Mutating a nanobody against a Spongiactinospora calmodulin-binding protein

The target is a calmodulin-binding protein from Spongiactinospora: MRRIAGRAGAALAAVVLAGTLAPPAQAEVKAYFEFEYPPNAGKWVIKLVEPAKIQHARDLLSGATNADPHVKGWIVKVRAPHNDKWSWHYDPHSITFIARGSRSCDAPPAEVERRLAEVGDTFLPGRIWCPRRSRILREVR

The starting nanobody, numbered sequentially rather than by an antibody scheme: DVQLVESGGGLVQPGGSLRLSCAASESPISSDTMAWYRQGPGEQRELVAVIDSKGKTDYADSVKGRFTISRDNAKNMVYLLMSNLRPEDTAVYYCNRNGEDPWGQGTQVTVSS

The predicted pose of the binder on its target:
Amino acid sequence: MRRIAGRAGAALAAVVLAGTLAPPAQAEVKAYFEFEYPPNAGKWVIKLVEPAKIQHARDLLSGATNADPHVKGWIVKVRAPHNDKWSWHYDPHSITFIARGSRSCDAPPAEVERRLAEVGDTFLPGRIWCPRRSRILREVR
Amino acid sequence: DVQLVESGGGLVQPGGSLRLSCAASESPISSDTMAWYRQGPGEQRELVAVIDSKGKTDYADSVKGRFTISRDNAKNMVYLLMSNLRPEDTAVYYCNRNGEDPWGQGTQVTVSS
């Protein structure tokens, strides 16, 4: 009796074909991810602008991969809205995922903030920051 | 479609100067972080200069002291004054808004004797 609308199910499938398919992923030209430096050594947000890197970050969050879990990039010494706790941010076009950072580019985010004037000179040579304990937490916004 | 238009590039001798301009359209830039990137032959696009909404600036080490980024929010314009140009500054220069698409078509700077 309740299954007489089986043709309605076919109409729902036709409606799905006609109008309910999700938009293509082209809307994801940018995405934001929060990282932490455990334990309790600060959090920051990175902006990714490349589809492959956005997908890698999502794969880390879902557990689809455990490869290259850490980040590395070039420090820009101005505030960005997505990272507004700090006076700096990664250049979004410089960000790469890596298996392990070196000691020469490792620091907690608060140390980057405190020593920002020294970044690229006596601290974080080449302005590269590669926090060795970095851990992706969540996609934001 | 194109909301950023770069201009002012050209051929210049080493030691010369150029002023690049970026005209933004569609919306005011007053609350945006604006930047110049460049891409040399066979190279990846790299950040050259950035200016935040409060006028604070930062530069790549290779251009610091030679290049100056500025903004004119009333005209919706961003500028890059390049001085003491070197052959390694040869690139297509792109203006950018908040690190996002779209990019303009860029303006070619060629430094050659």

All structures and binding effects described here are model predictions, and none is an experimental measurement.

Q: What do K56Y and D58S do together? In the binder's CDR2, Lys56 rests against target Val78, while Asp58 hydrogen-bonds to the backbone of target Lys77 and forms a salt bridge with target Arg127.

A: The pair is predicted to be strongly deleterious, and no reliable bound arrangement emerges. Serine cannot keep the salt bridge, which may matter, but either mutation could be responsible. The starting design remains the parent, the best design so far.

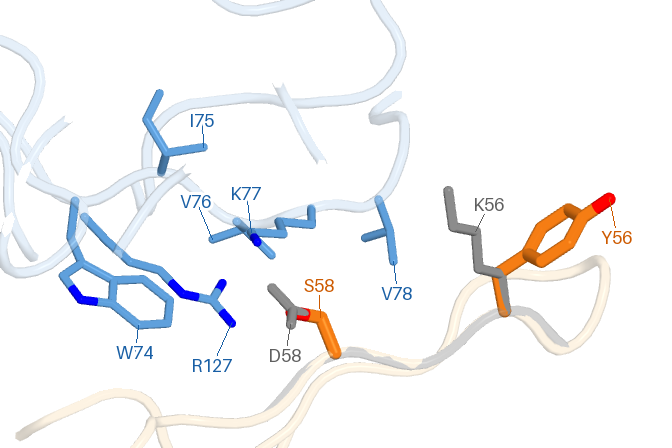
K56Y and D58S overlaid on the parent's pose near target Lys77, Val78 and Arg127, with old side chains gray, new ones orange and target residues blue. Dashes in these pictures mark polar contacts in a single prediction; the description keeps to bonds found in a majority of the models.

Q: What about Y59Q with E100Q? The backbone of binder Tyr59 hydrogen-bonds to target Arg127, and Glu100 in CDR3 forms salt bridges with target Lys30 and Lys47.

A: This step ranks far worse than the parent. The binder shifts, and both glutamines only graze the target. Losing the charge between two lysines is a plausible cause, though this step does not isolate it.

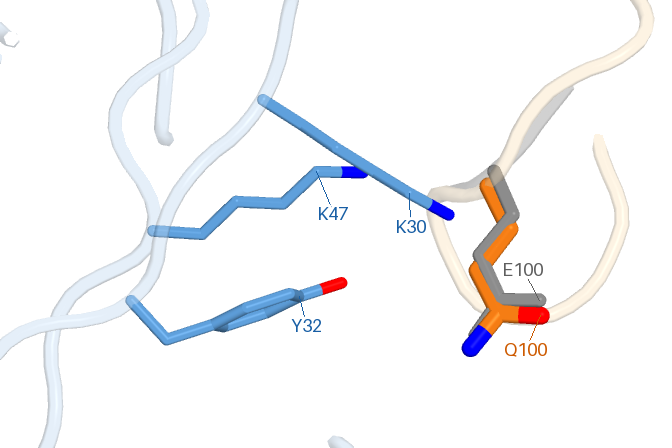
E100Q near target Lys30, Tyr32 and Lys47, with the parent overlaid on the new pose.

Q: How does E100Y fare alone, replacing the glutamate that pairs with target Lys30 and Lys47?

A: It is predicted to diminish binding sharply. The model cannot place the binder with confidence, suggesting that an uncharged ring is a poor substitute for an acid beside these lysines.

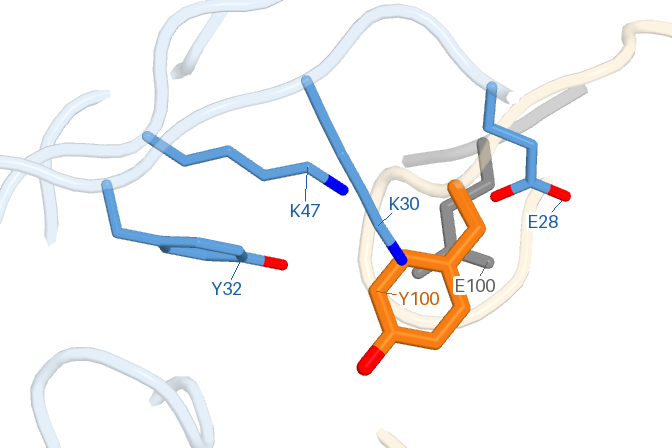
E100Y with target Glu28, Lys30, Tyr32 and Lys47.

Q: What does K56M do where the binder's lysine lies against target Val78?

A: The variant ranks far worse. Methionine only brushes Val78, but that small change in contact does not explain so large a drop.

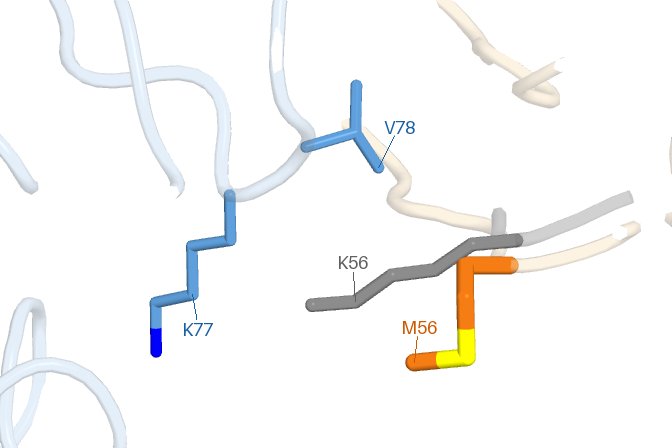
K56M beside target Lys77 and Val78.

Q: What happens with D58T and Y59F? Binder Asp58 and Tyr59 both engage target Arg127, and Asp58 also holds target Lys77.

A: The predicted effect is strongly deleterious, with no dependable placement of the binder. Phenylalanine retains the backbone that Tyr59 bonds through, so the missing aspartate is the likelier culprit.

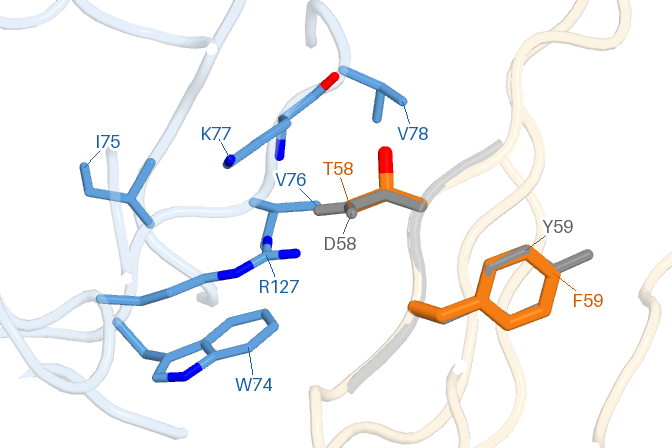
D58T and Y59F overlaid on the parent's pose near target Trp74, Lys77 and Arg127.

Q: And D58N with Y59W, at those same contacts with target Lys77 and Arg127?

A: This pair also ranks far worse and yields no trustworthy complex. Asparagine keeps aspartate's shape without its charge, hinting that the charge matters, although the bulky tryptophan may contribute.

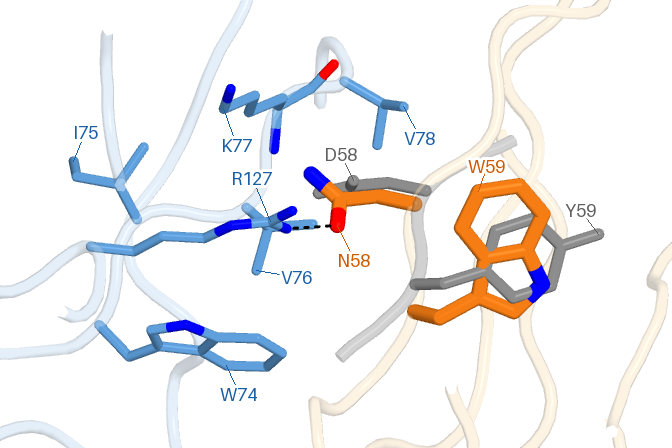
D58N and Y59W near target Trp74, Lys77 and Arg127.

Q: What does T33I do in CDR1, where the binder's threonine only skims target Arg79 and Pro81?

A: It is predicted to boost binding, and the variant becomes the parent. Ile33 settles against target Ala80 and Pro81, probably because a larger, nonpolar side chain reaches and suits this small hydrophobic patch.

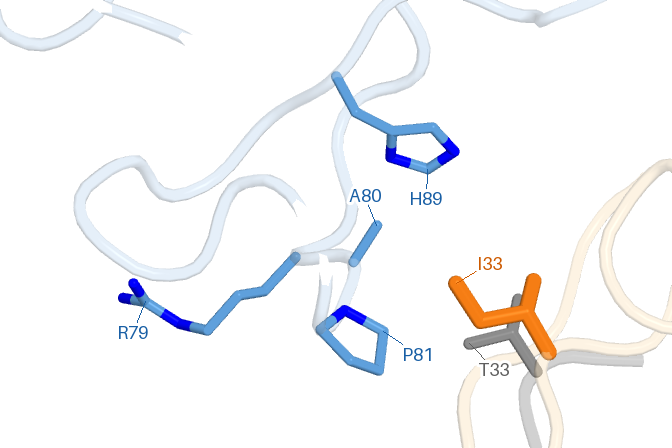
T33I with target Arg79, Ala80, Pro81 and His89.

Q: How do K56V and N98E fare together? Binder Lys56 contacts target Val78, and Asn98 in CDR3 makes a backbone hydrogen bond to target Lys47.

A: The pair is predicted to be beneficial, and both mutations join T33I in the parent. Val56 makes little contact with Val78. Glu98 hydrogen-bonds to target His89 and lies against it and Pro92, despite the like charge of target Asp91 nearby. Binder Arg45 gains contact with target His93, while binder Gly99 loses its backbone bond to that histidine. The His89 bond may drive the gain, but neither mutation is tested alone.

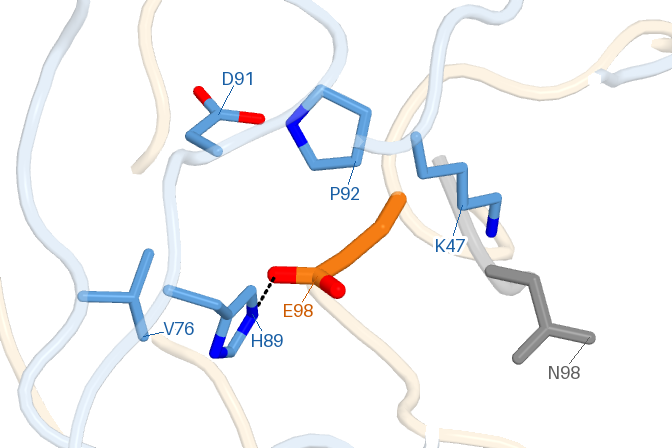
N98E near target His89, Asp91 and Pro92, with the previous parent overlaid on the new pose.

Q: What follows from I33A, which shortens the binder side chain resting on target Ala80?

A: Predicted binding falls steeply. Ala33 has no lasting target contact, and binder Val56 replaces Asp52 against target Val78. With isoleucine favored over both threonine and alanine, this position appears to need nonpolar bulk.

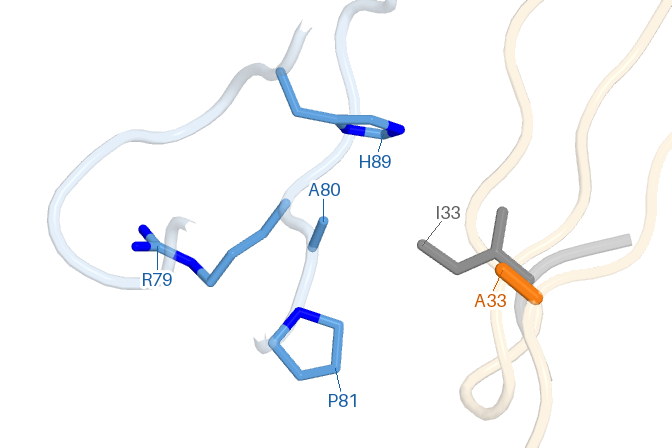
I33A with target Arg79, Ala80, Pro81 and His89.

Q: What about E98R with P102E? Binder Glu98 touches target His89 and Pro92, while Pro102, also in CDR3, has no stable contact.

A: The combination ranks far worse. Arg98 forms a salt bridge with target Asp91 and a backbone bond to target Lys47 but gives up His89, and Glu102 finds no steady partner. The binder shifts, losing contacts that include its Arg45 with target His93 and its Glu100 with Lys47. The new charge pair may not repay those losses, though P102E could also contribute.

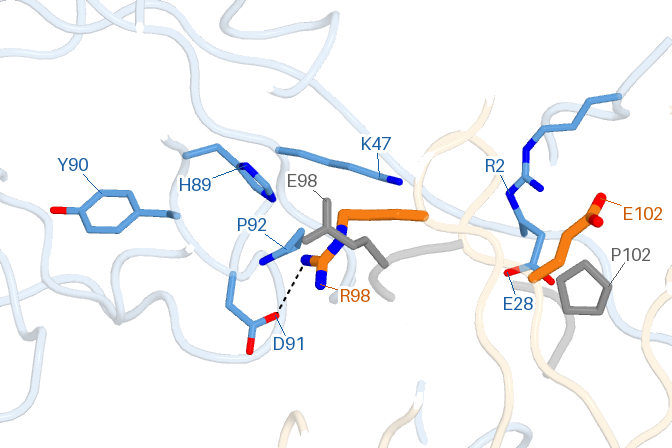
E98R and P102E with target Lys47, His89 and Asp91, the parent overlaid on the new pose.

Q: What do G99Q and P102V do? Binder Gly99 lightly touches target Val49 and His93, and binder Pro102 has no regular partner.

A: Together they are predicted to be strongly deleterious. Gln99 makes a backbone bond to target Lys30 and meets target Pro81, while Val102 stays unengaged. The binder moves, and its Arg45, Leu47 and Glu98 lose their packing against target His93, Asp91 and His89, respectively. Replacing glycine and proline may reshape the loop.

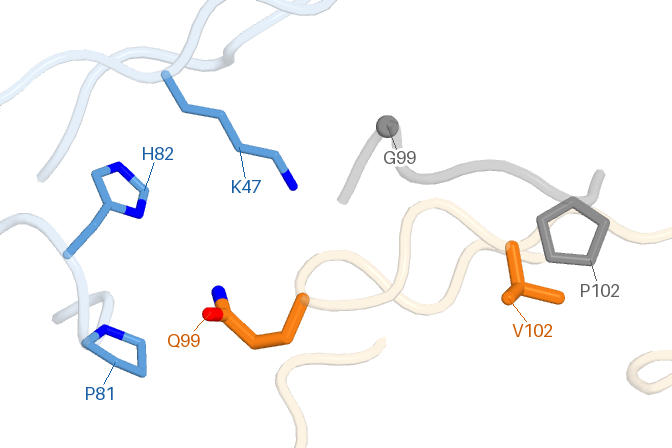
G99Q and P102V near target Lys47, Pro81 and His82, with the parent overlaid on the new pose.

Q: How does D58E fare? It lengthens the binder acid that bonds to target Arg127 and the backbone of target Lys77.

A: It ranks worse. Glu58 keeps the salt bridge and lies against target Val76 and Lys77, but the backbone bond disappears, and binder Lys64 comes near the similarly charged Arg127. Aspartate's shorter reach seems to matter alongside its charge.

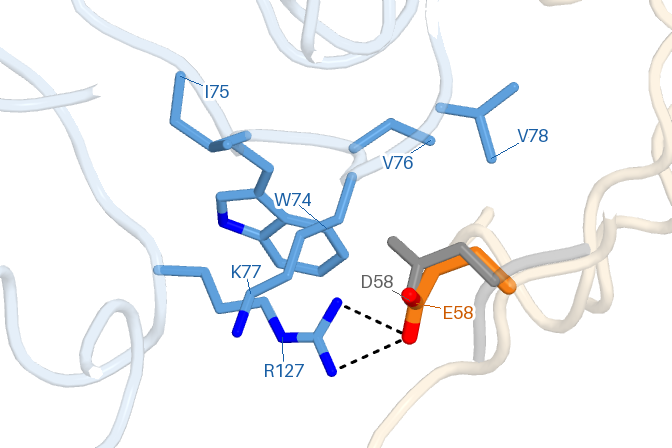
D58E with target Val76, Lys77 and Arg127.

Q: What happens with G99D, at the binder glycine that grazes target Val49 and His93?

A: It is predicted to diminish binding greatly. Asp99 forms salt bridges with target Lys30 and Lys47, but binder Glu100, Arg45 and Asp52 lose their packing against target Lys47, His93 and Val78, respectively. The new acid may compete with Glu100, or the loop may need glycine's flexibility, which would also fit the G99Q result.

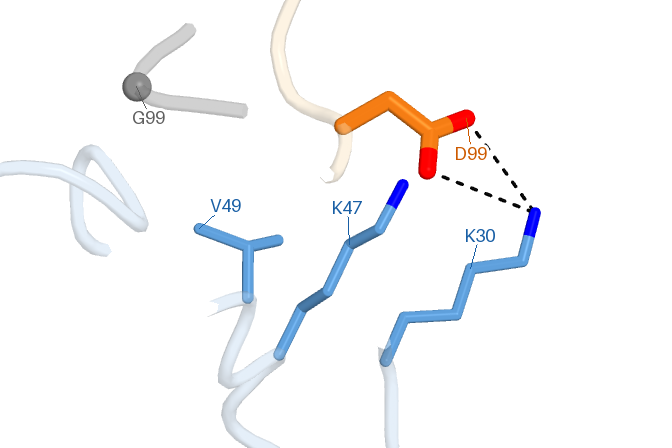
G99D near target Lys30, Lys47 and Val49, with the parent overlaid on the new pose.

Q: What does V56I do where the binder's valine just reaches target Val78?

A: It is predicted to be neutral, and the parent keeps valine. Isoleucine touches Val78 just as faintly, so its extra carbon apparently adds little.

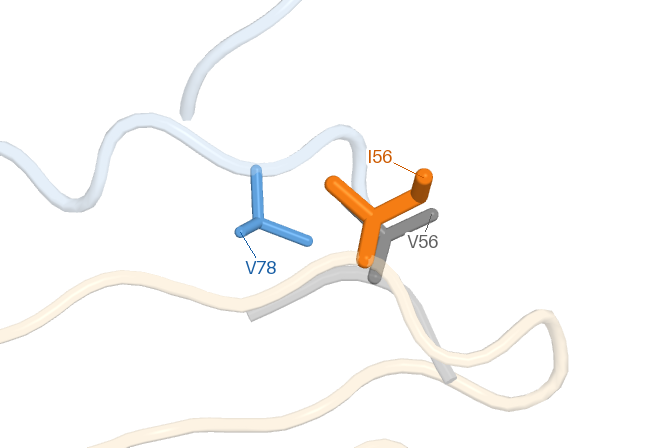
V56I beside target Val78.

Q: What about D58Y with E98M? Binder Asp58 holds target Lys77 and Arg127, and binder Glu98 meets target His89 and Pro92.

A: This step ranks far worse, leaving the binder's placement uncertain. Removing hydrogen-bonding acids from two loops probably weakens both attachments, but their shares cannot be separated.

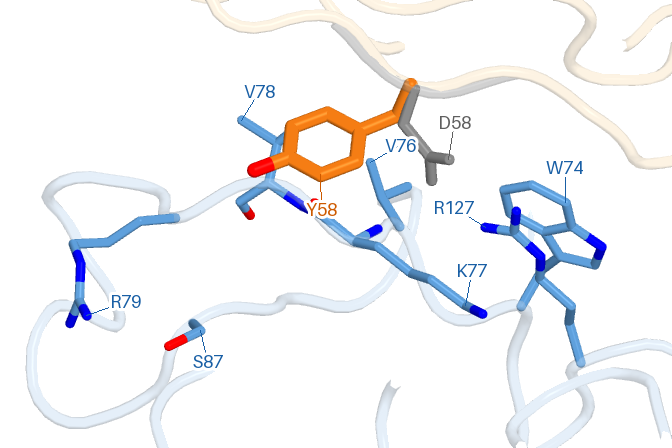
D58Y overlaid on the parent's pose near target Val76, Lys77 and Arg127.

Q: How does Y59M fare, where the binder's tyrosine bonds through its backbone to target Arg127?

A: It ranks about level with the parent, which keeps tyrosine. Met59 makes the same backbone bond, suggesting that the aromatic ring is dispensable.

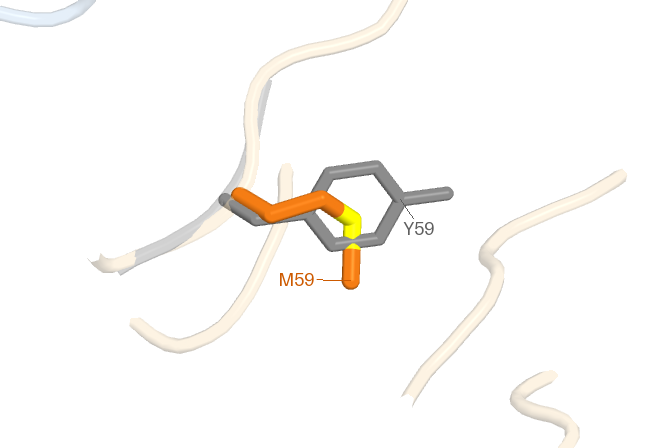
Y59M, with no target residue close enough to be drawn.

The best design carries T33I, K56V and N98E. It ranks far better than the start and has a confidently predicted interface: DVQLVESGGGLVQPGGSLRLSCAASESPISSDIMAWYRQGPGEQRELVAVIDSKGVTDYADSVKGRFTISRDNAKNMVYLLMSNLRPEDTAVYYCNREGEDPWGQGTQVTVSS

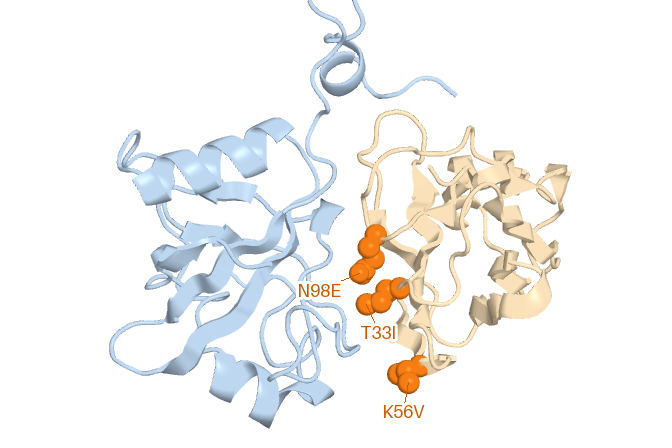
The final complex, with the target pale blue, the binder pale orange and the T33I, K56V and N98E side chains as orange spheres.

The predictions favor a binder that meets this target's basic residues with well-placed acids: Asp58 and Asp61 at target Arg127, and Glu100 at target Lys30 and Lys47. Aspartate is preferred at 58, where it also bonds to the target backbone. Binder Glu98 reaches target His89, although its predicted benefit is seen only together with Val56.

They also favor nonpolar bulk at binder position 33, against target Ala80. Unmutated binder residues complete the modelled interface: Tyr37 at target Asp91 and His93, Arg45 at His93, Leu47 at Trp74 and Asp91, Val50 at Val76, and Asp52 at Val78. Binder position 59 works through its backbone and tolerates methionine. Position 56 accepts valine or isoleucine, whereas methionine there fares poorly in the starting design.

The predictions argue against removing the binder's acids at 58 and 100, shrinking Ile33 or replacing Gly99. Even a new salt bridge in CDR3 is disfavored when it comes with the loss of contacts elsewhere.